Designing a nanobody against a DUF3284 protein from Lactovum miscens

A binder at this site must cover exposed hydrophobic side chains while finding partners for the charged groups around them, which are costly to strip of water. The site spans loops and strands of a DUF3284 domain-containing protein from Lactovum miscens, and the binder is a 114-residue nanobody. All structures and binding effects described here come from computation, not measurement.

Target sequence: MKFKKTINAPQQYIFDKVIESVLFDIERSINRKLNAKVLQGFEYQKVISGRDASTIKIDEVTIPSVYAFSTETPTGYYTTRWEFKNVSEAQTEIFINESMKAKSLMQVTNNFIMRAFMQQAKKRSMQAMLDKMVESYKKGGA

Starting nanobody: QVQLVESGGGLVQVGGSLRLSCVVSGSTFSDSYVGWYRQAPGKRREMVADIGSDGDTNYAGSVKGRFTISRDNAKKTSYLQMNNVKPEDTGVYYCRLLYNGSYWGQGTQVTVSS

Predicted structure:
Amino acid sequence: MKFKKTINAPQQYIFDKVIESVLFDIERSINRKLNAKVLQGFEYQKVISGRDASTIKIDEVTIPSVYAFSTETPTGYYTTRWEFKNVSEAQTEIFINESMKAKSLMQVTNNFIMRAFMQQAKKRSMQAMLDKMVESYKKGGA
Amino acid sequence: QVQLVESGGGLVQVGGSLRLSCVVSGSTFSDSYVGWYRQAPGKRREMVADIGSDGDTNYAGSVKGRFTISRDNAKKTSYLQMNNVKPEDTGVYYCRLLYNGSYWGQGTQVTVSS
């Protein structure tokens, strides 16, 4: 999946909000309070549903331009990379590249239709999150 | 420059004990996360234990109750106390520092003999 959007907020602001969300999710998932300085290299498990869990690795945190992580689930490996670039003082282009490798051929062939549906839902979720961050910036800055 | 030097590895009998040390230089230690990882032959490197700046600890299920991680901020040192060791604990043990990046030591061999 590839997702690209221009956001009406400065690069540092949006990057910080994304990292804030990551730190909040880690605290809620495993009750460990981190900060951005210790985030790169950190690994944790997050329960998906019932007994299923994923292992998340924070692969790169380059302030304020790159956030990348990897997720291992029972069925596959996912790698997600967020790249941030100012296009002006008040506008940031965000590029998100996500790839997936299934652990078996049977899972790949059986999940084609579901994968397309999940990608669309994921794009909507990412858009909603970014819209809230922009809203917070306008209220704080305006 | 950040350097991590592990020590205390060696041969240990099944059921025995061993203490590993990791001395850190060239970085702020007191605000860091320190982790111990291990790699058995033919396997991926796996987390064993970690300890946060506030002393909060986390352990892999396979070592919980047998291993204890600690830190001494004055000496910039982390310890991994390995008790009741098992053959599956054999491997190279690595210290890792998380602070403005991720840094690894060169590793120390632990071999558990029956």
């Amino acid at each position: 999946m590839k997702f690209k959007k221009t956001i009406n907020a400065p690069q540092q602001y949006i990057f910080d909000k994304v990292i804030e969300s990551v730190l909040f999710d880690i605290e809620r998932s495993i009750n460990r309070k981190l900060n951005a300085k210790v985030l790169q290299g950190f690994e944790y498990q997050k329960v998906i549903s019932g007994r299923d869990a994923s292992t998340i690795k924070i692969d790169e945190v380059t302030i304020p331009s790159v956030y990348a992580f990897s997720t291992e689930t029972p069925t596959g490996y996912y790698t997600t990379r967020w790249e941030f670039k100012n296009v002006s003082e008040a506008q940031t282009e965000i590029f998100i590249n996500e790839s997936m490798k299934a652990k078996s051929l049977m899972q790949v062939t059986n999940n084609f239709i579901m994968r397309a549906f999940m990608q669309q839902a994921k794009k909507r979720s990412m858009q909603a999150m970014l819209d809230k961050m922009v809203e917070s910036y306008k209220k704080g800055g305006a | 420059q950040v350097q991590l030097v592990e020590s205390g590895g060696g041969l240990v009998q099944v059921g025995g004990s061993l203490r590993l040390s990791c001395v850190v230089s060239g970085s702020t230690f007191s605000d860091s996360y320190v982790g111990w990882y291990r790699q058995a032959p033919g396997k991926r490197r796996e987390m064993v234990a970690d300890i946060g700046s506030d002393g909060d600890t986390n352990y892999a299920g396979s070592v919980k109750g047998r291993f204890t991680i600690s830190r001494d901020n004055a000496k910039k040192t982390s310890y991994l106390q390995m008790n009741n060791v098992k053959p599956e604990d054999t491997g190279v043990y690595y210290c890792r520092l998380l602070y403005n990046g991720s840094y690894w030591g060169q590793g120390t061999q632990v071999t558990v003999s029956s």

Residues are numbered sequentially along each chain, without an antibody numbering scheme. At the start, the binder's Tyr33 and Leu98 lie against the target's Val38 and Phe42, while its Asp50 and Asp56 pair with target Arg32. Binder Arg44 pairs with target Glu72, and the CDR3 loop runs past target Lys37 and Gly41. This design is the first running best, and each mutant is made from and compared with the running best of the moment.

1. What happens when CDR1 takes D31G and Y33W? Predicted affinity is far lower. The binder's Tyr33 hydrogen-bonds to target Arg32 and rests against Leu34, Val38 and Phe42, whereas Asp31 only grazes Val38. The mutant cannot be placed reliably. Tryptophan may be too bulky, or glycine may loosen the loop.

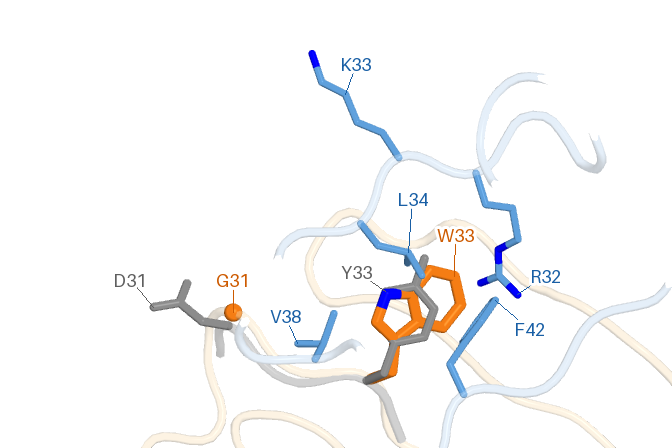
Y33W and D31G near target Arg32, Val38 and Phe42, with the mutant laid onto the earlier pose, old side chains gray, new ones orange and target residues blue. Here and below, any dashes link polar atoms that lie close in one sampled model; the text goes by what most predictions agree on, which may be fewer bonds.

2. How does T57I in CDR2 fare with L98F in CDR3? The pair gives much lower predicted affinity and no trustworthy binding geometry. The binder's Thr57 is peripheral, while Leu98 nestles against target Val38, Gly41 and Phe42. A rigid ring might fit poorly there, although T57I could also contribute.

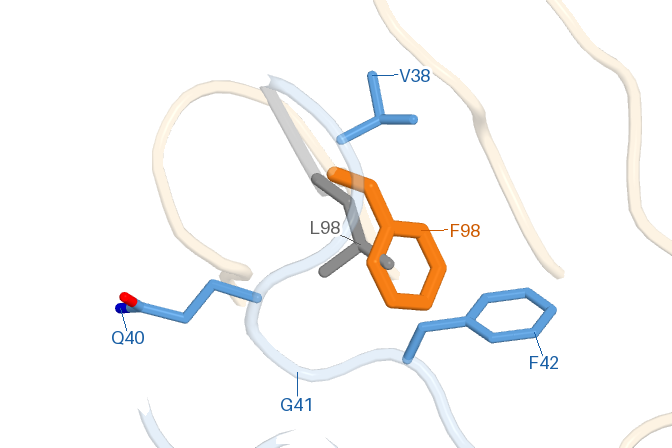
L98F beside target Val38, Gly41 and Phe42.

3. What does D56S do in CDR2? Predicted affinity is about the same, and the running best stays. The binder's Asp56 makes a salt bridge and a backbone hydrogen bond with target Arg32, and serine offers a hydrogen bond instead. A neutral polar partner seems sufficient, perhaps because binder Asp50 supplies a negative charge.

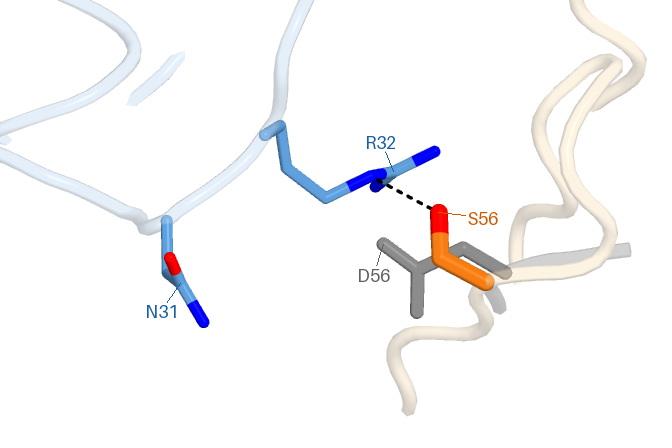
D56S beside target Asn31 and Arg32.

4. What is the effect of L98H alone? Predicted affinity falls far lower, and the mutant's placement is uncertain. The binder's leucine covers target Val38, Gly41 and Phe42 with pure hydrocarbon. Histidine is flat and has polar nitrogens, so it probably matches this patch in neither shape nor chemistry.

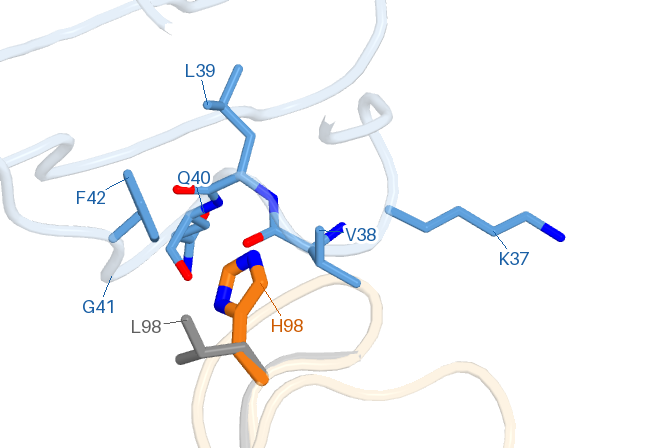
L98H near target Val38, Gly41 and Phe42, with the mutant laid onto the earlier pose.

5. How does CDR3 respond to G101L? The mutant has lower predicted affinity and no dependable docking. The binder's Gly101 only brushes target Lys37 and Gln40, so lost contacts explain little. The loop may need a backbone shape that glycine adopts easily.

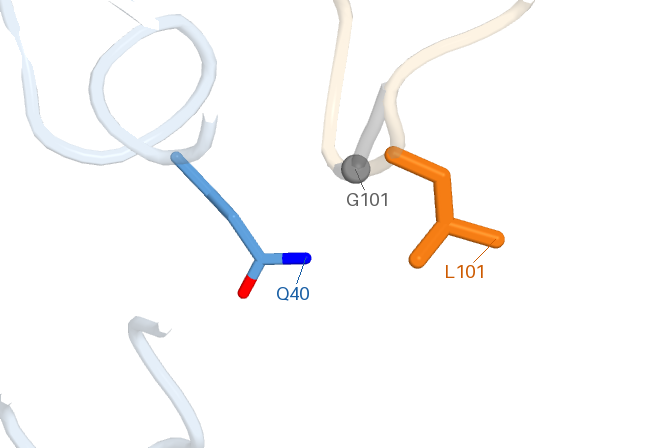
G101L near target Gln40.

6. What comes of combining G52Y in CDR2 with L98Y? Predicted affinity is much lower, with no credible arrangement of the complex. One tyrosine replaces a binder glycine at the fringe of target Arg32, and the other replaces the leucine on Val38 and Phe42. Either could crowd the interface.

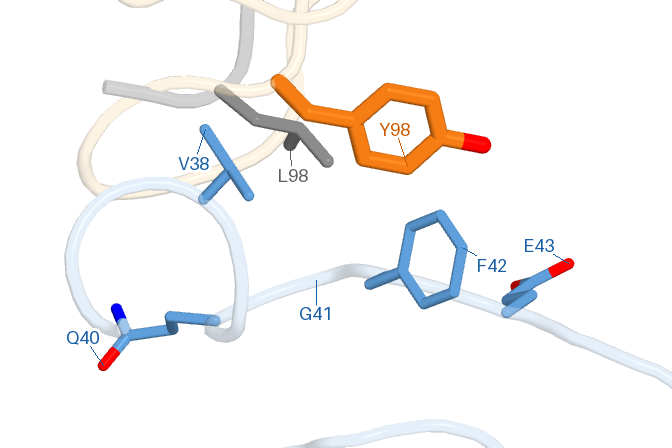
L98Y beside target Val38, Gly41 and Phe42.

7. And if CDR3 receives Y99D and S102Q? Far lower predicted affinity follows, and the binding mode is unresolved. The binder's Tyr99 leans on target Lys37, while Ser102 skims Gln40 and Gly41. Aspartate could attract lysine but offers little surface for its hydrocarbon stem. That loss may matter, though S102Q is not ruled out.

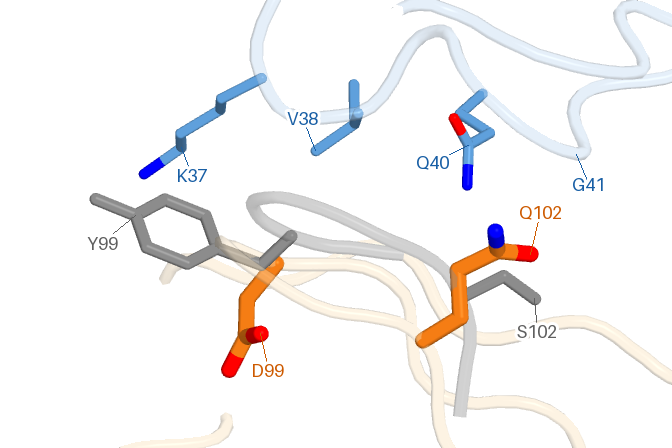
Y99D and S102Q near target Lys37, Gln40 and Gly41.

8. What do Y33D in CDR1 and R96Q in CDR3 do together? They leave predicted affinity far lower and the position of the binder in doubt. Y33D puts a charge where tyrosine covers target Val38 and Phe42. R96Q shortens a side chain that hydrogen-bonds to the backbone of target Gly41. Either could account for the drop.

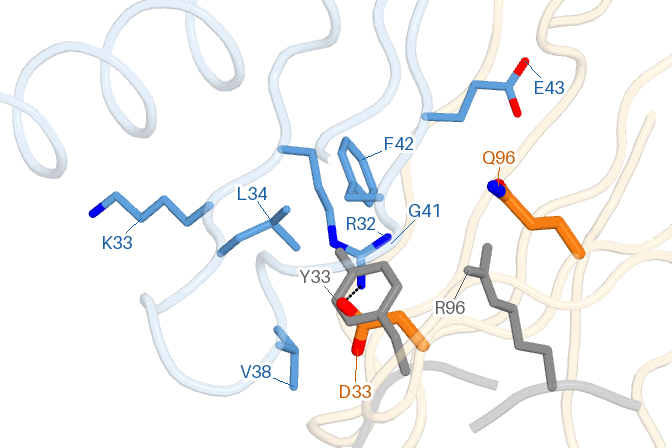
Y33D and R96Q near target Arg32, Val38, Gly41 and Phe42.

9. What follows from N100G in CDR3? Predicted affinity is lower, and no reliable complex emerges. The binder's Asn100 forms a main-chain hydrogen bond with the backbone of target Lys37. Glycine has the atoms for that bond too, so the likelier problem is a loop too flexible to hold them in place.

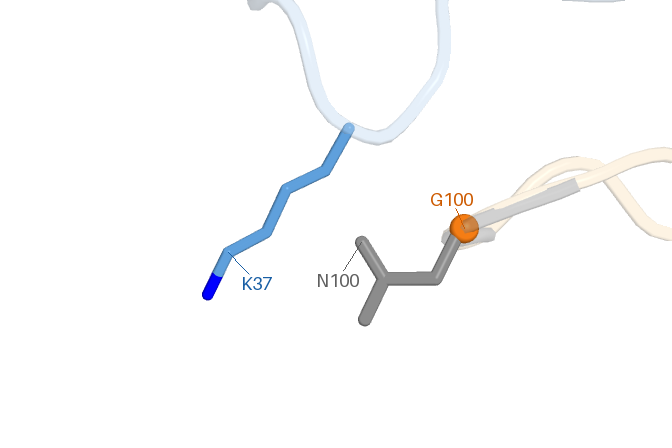
N100G beside target Lys37.

10. How does Y33L fare together with T57S? Predicted affinity is higher, and the running best now carries both mutations. The binder's Leu33 keeps contact with target Val38 and Phe42 but gives up tyrosine's contacts with Arg32 and Leu34. Ser57 makes no lasting contact, and binder Asp56 loses its backbone hydrogen bond to Arg32. These losses do not explain the gain. A compact hydrophobic residue may seat better at 33, but neither mutation is tested alone.

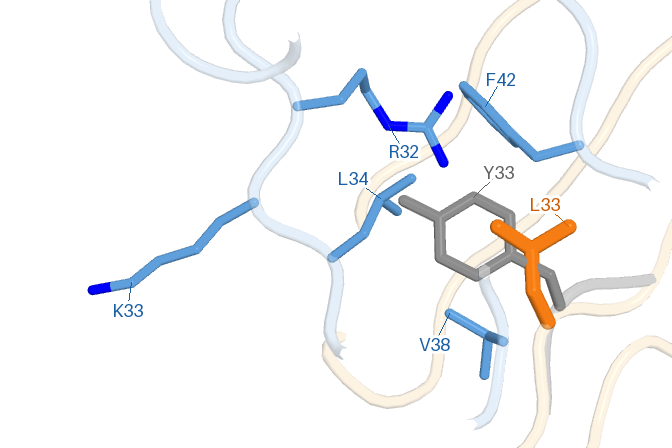
Y33L beside target Arg32, Leu34, Val38 and Phe42.

11. What does S102N do in CDR3? It gives lower predicted affinity. The binder's serine lightly touches target Gln40 and Gly41, whereas asparagine presses against Gly41. More contact need not mean a better fit, and this position may prefer a small side chain.

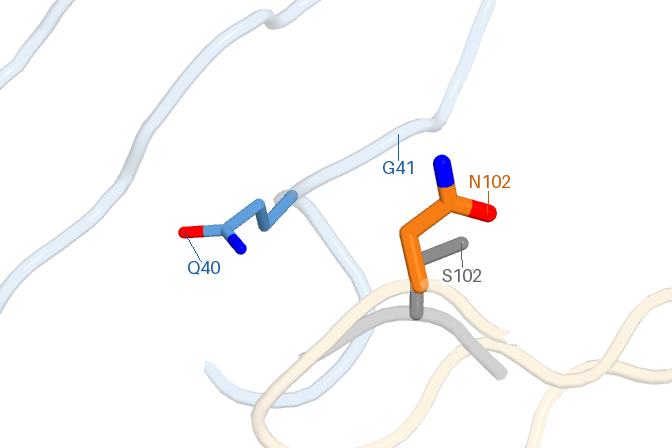
S102N beside target Gln40 and Gly41.

12. What is the result of D31R with L98Q? Predicted affinity drops far lower, and the mutant finds no convincing placement. Glutamine brings a polar amide to the binder position facing target Val38 and Phe42, and arginine adds positive charge near a site already bearing Arg32 and Lys37. Both are plausible liabilities.

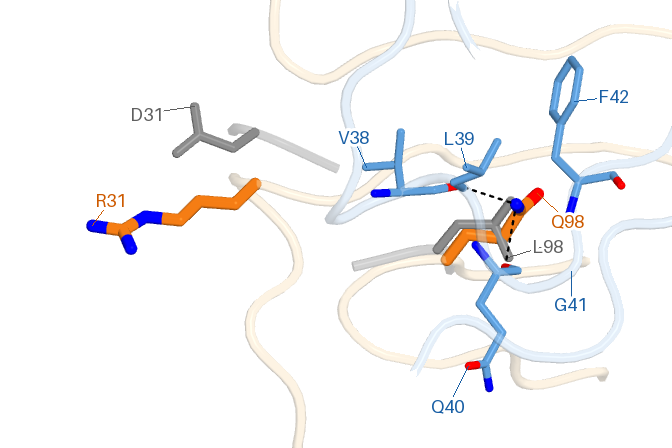
L98Q and D31R with target Val38, Gly41 and Phe42.

13. How does G101R compare with the running best? Its predicted affinity is lower. The binder's glycine sits at the edge of target Lys37 and Gln40, and arginine makes no steady contact in its place. Since leucine also loses ground here, a need for glycine's backbone freedom is a better guess than charge repulsion alone.

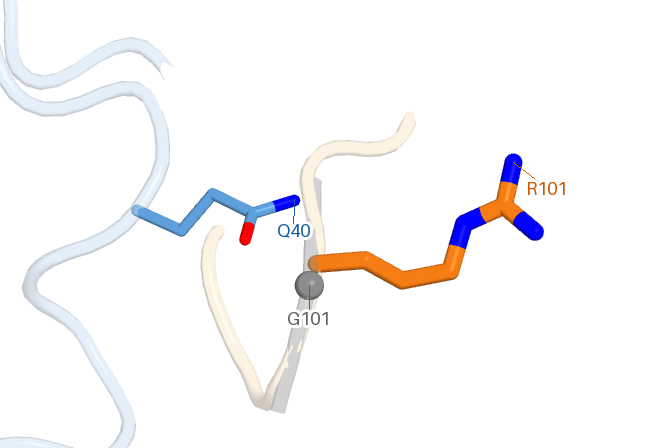
G101R near target Gln40.

14. What about S32A in CDR1? Predicted affinity is essentially unchanged, and the mutation is not kept. Serine and alanine at this binder position both just graze target Val38, so the hydroxyl appears to contribute little.

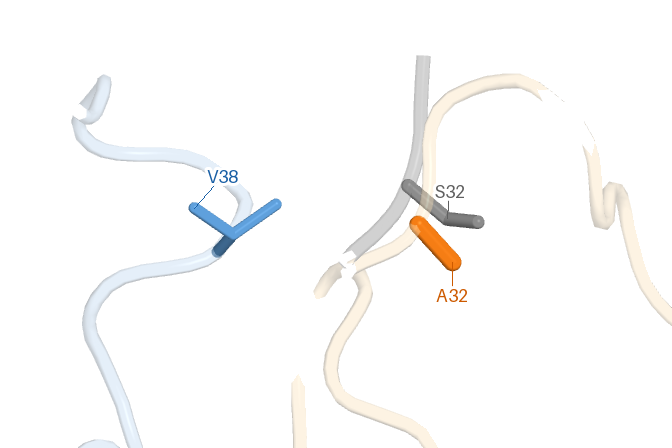
S32A near target Val38.

15. What happens with D31E and N100W? Higher predicted affinity makes this mutant the running best. The binder's Asp31 only brushes target Val38, but the longer Glu31 reaches a salt bridge with Lys37. Trp100 retains the backbone hydrogen bond to Lys37 and spreads its ring over target Ala36, Lys37 and Ile63. Binder Arg44 also gains a hydrogen bond to target Tyr77. Charge pairing and added hydrophobic cover may both help, and their shares cannot be separated.

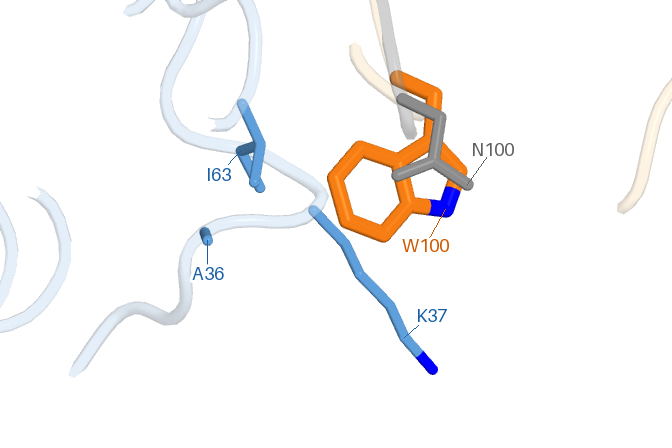
N100W beside target Ala36, Lys37 and Ile63.

16. How do D50Q in CDR2 and L98V fare? The combination has much lower predicted affinity and an uncertain binding geometry. D50Q removes the binder charge behind a salt bridge to target Arg32. Valine stays hydrophobic but may be too short to cover target Val38, Gly41 and Phe42. Either could be responsible.

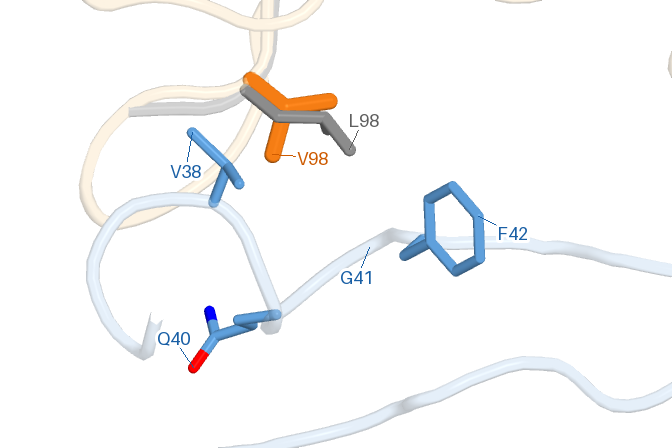
L98V beside target Val38, Gly41 and Phe42.

17. What does L98Y do on its own? Predicted affinity is lower. The binder's Tyr98 meets target Val38, Gly41 and Phe42 just as leucine does, but Arg44 loses its hydrogen bond to target Tyr77. The ring may shift the binder, which would fit a patch that selects for shape as well as hydrophobicity.

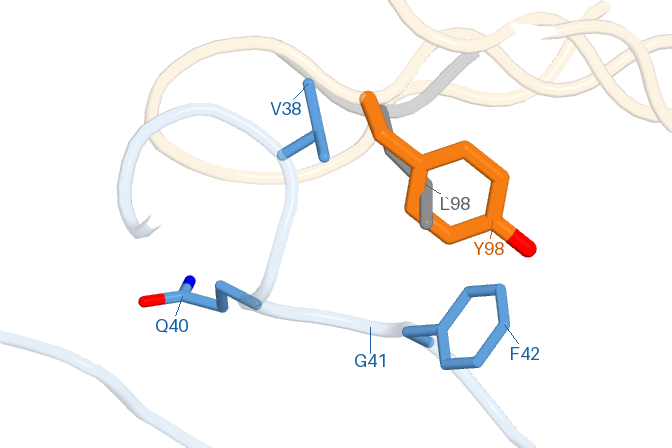
L98Y beside target Val38, Gly41 and Phe42.

18. What is the effect of N58W in CDR2? Predicted affinity is higher, and this mutant becomes the running best. Like asparagine, the binder's Trp58 only skims target Arg32, so its own contacts do not explain the gain. Elsewhere, binder Met47 comes to rest on target Glu43, while Arg44 loses its bond to Tyr77. The effect may be an indirect change in how the framework sits.

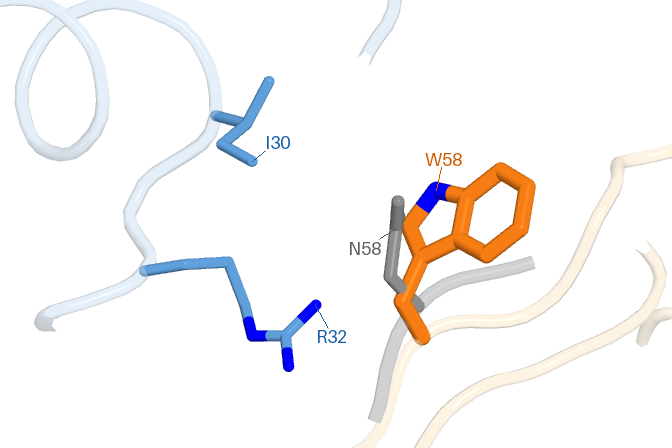
N58W near target Ile30 and Arg32.

The best design overall carries D31E, Y33L, T57S, N58W and N100W. Its predicted affinity is far higher than that of the start, although the modelled interface is only moderately certain.

Final nanobody: QVQLVESGGGLVQVGGSLRLSCVVSGSTFSESLVGWYRQAPGKRREMVADIGSDGDSWYAGSVKGRFTISRDNAKKTSYLQMNNVKPEDTGVYYCRLLYWGSYWGQGTQVTVSS

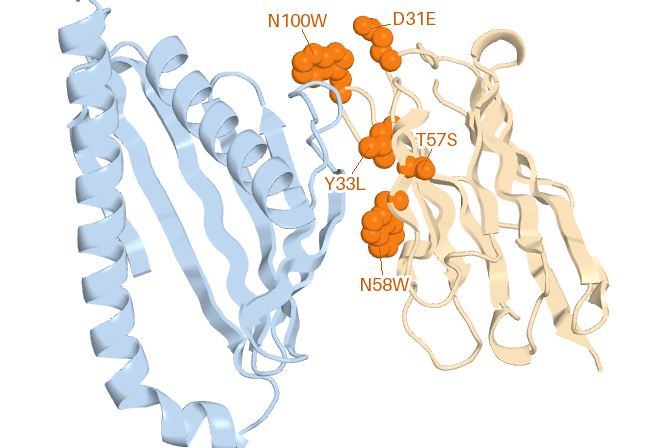
The final complex, with the target pale blue, the binder pale orange and side chains that differ from the start as orange spheres.

For this target, the predictions favor a compact hydrophobic center, with binder Leu33 and Leu98 on target Val38 and Phe42. Leucine is preferred at 98, since every mutant replacing it has lower predicted affinity, though only histidine and tyrosine are tested alone. Around target Lys37, the favored design offers an acid long enough to reach from 31, an aromatic ring at 99, and a tryptophan at 100 that also covers Ala36 and Ile63 while keeping its backbone hydrogen bond.

At the rim, the predictions favor complementary charges: binder Asp50 against target Arg32, Arg44 against Glu72, and Arg96 against Glu43 and the Gly41 backbone. Binder Tyr37 and Met47 also lie against Glu43. Position 56 accepts aspartate or serine, and tryptophan is favored at 58 for unclear reasons. The models argue against rings or polar groups at 98, glycine at 100, and larger side chains at 101 or 102. Less certainly, because the mutations come in pairs, they also discourage tryptophan or aspartate at 33 and arginine at 31.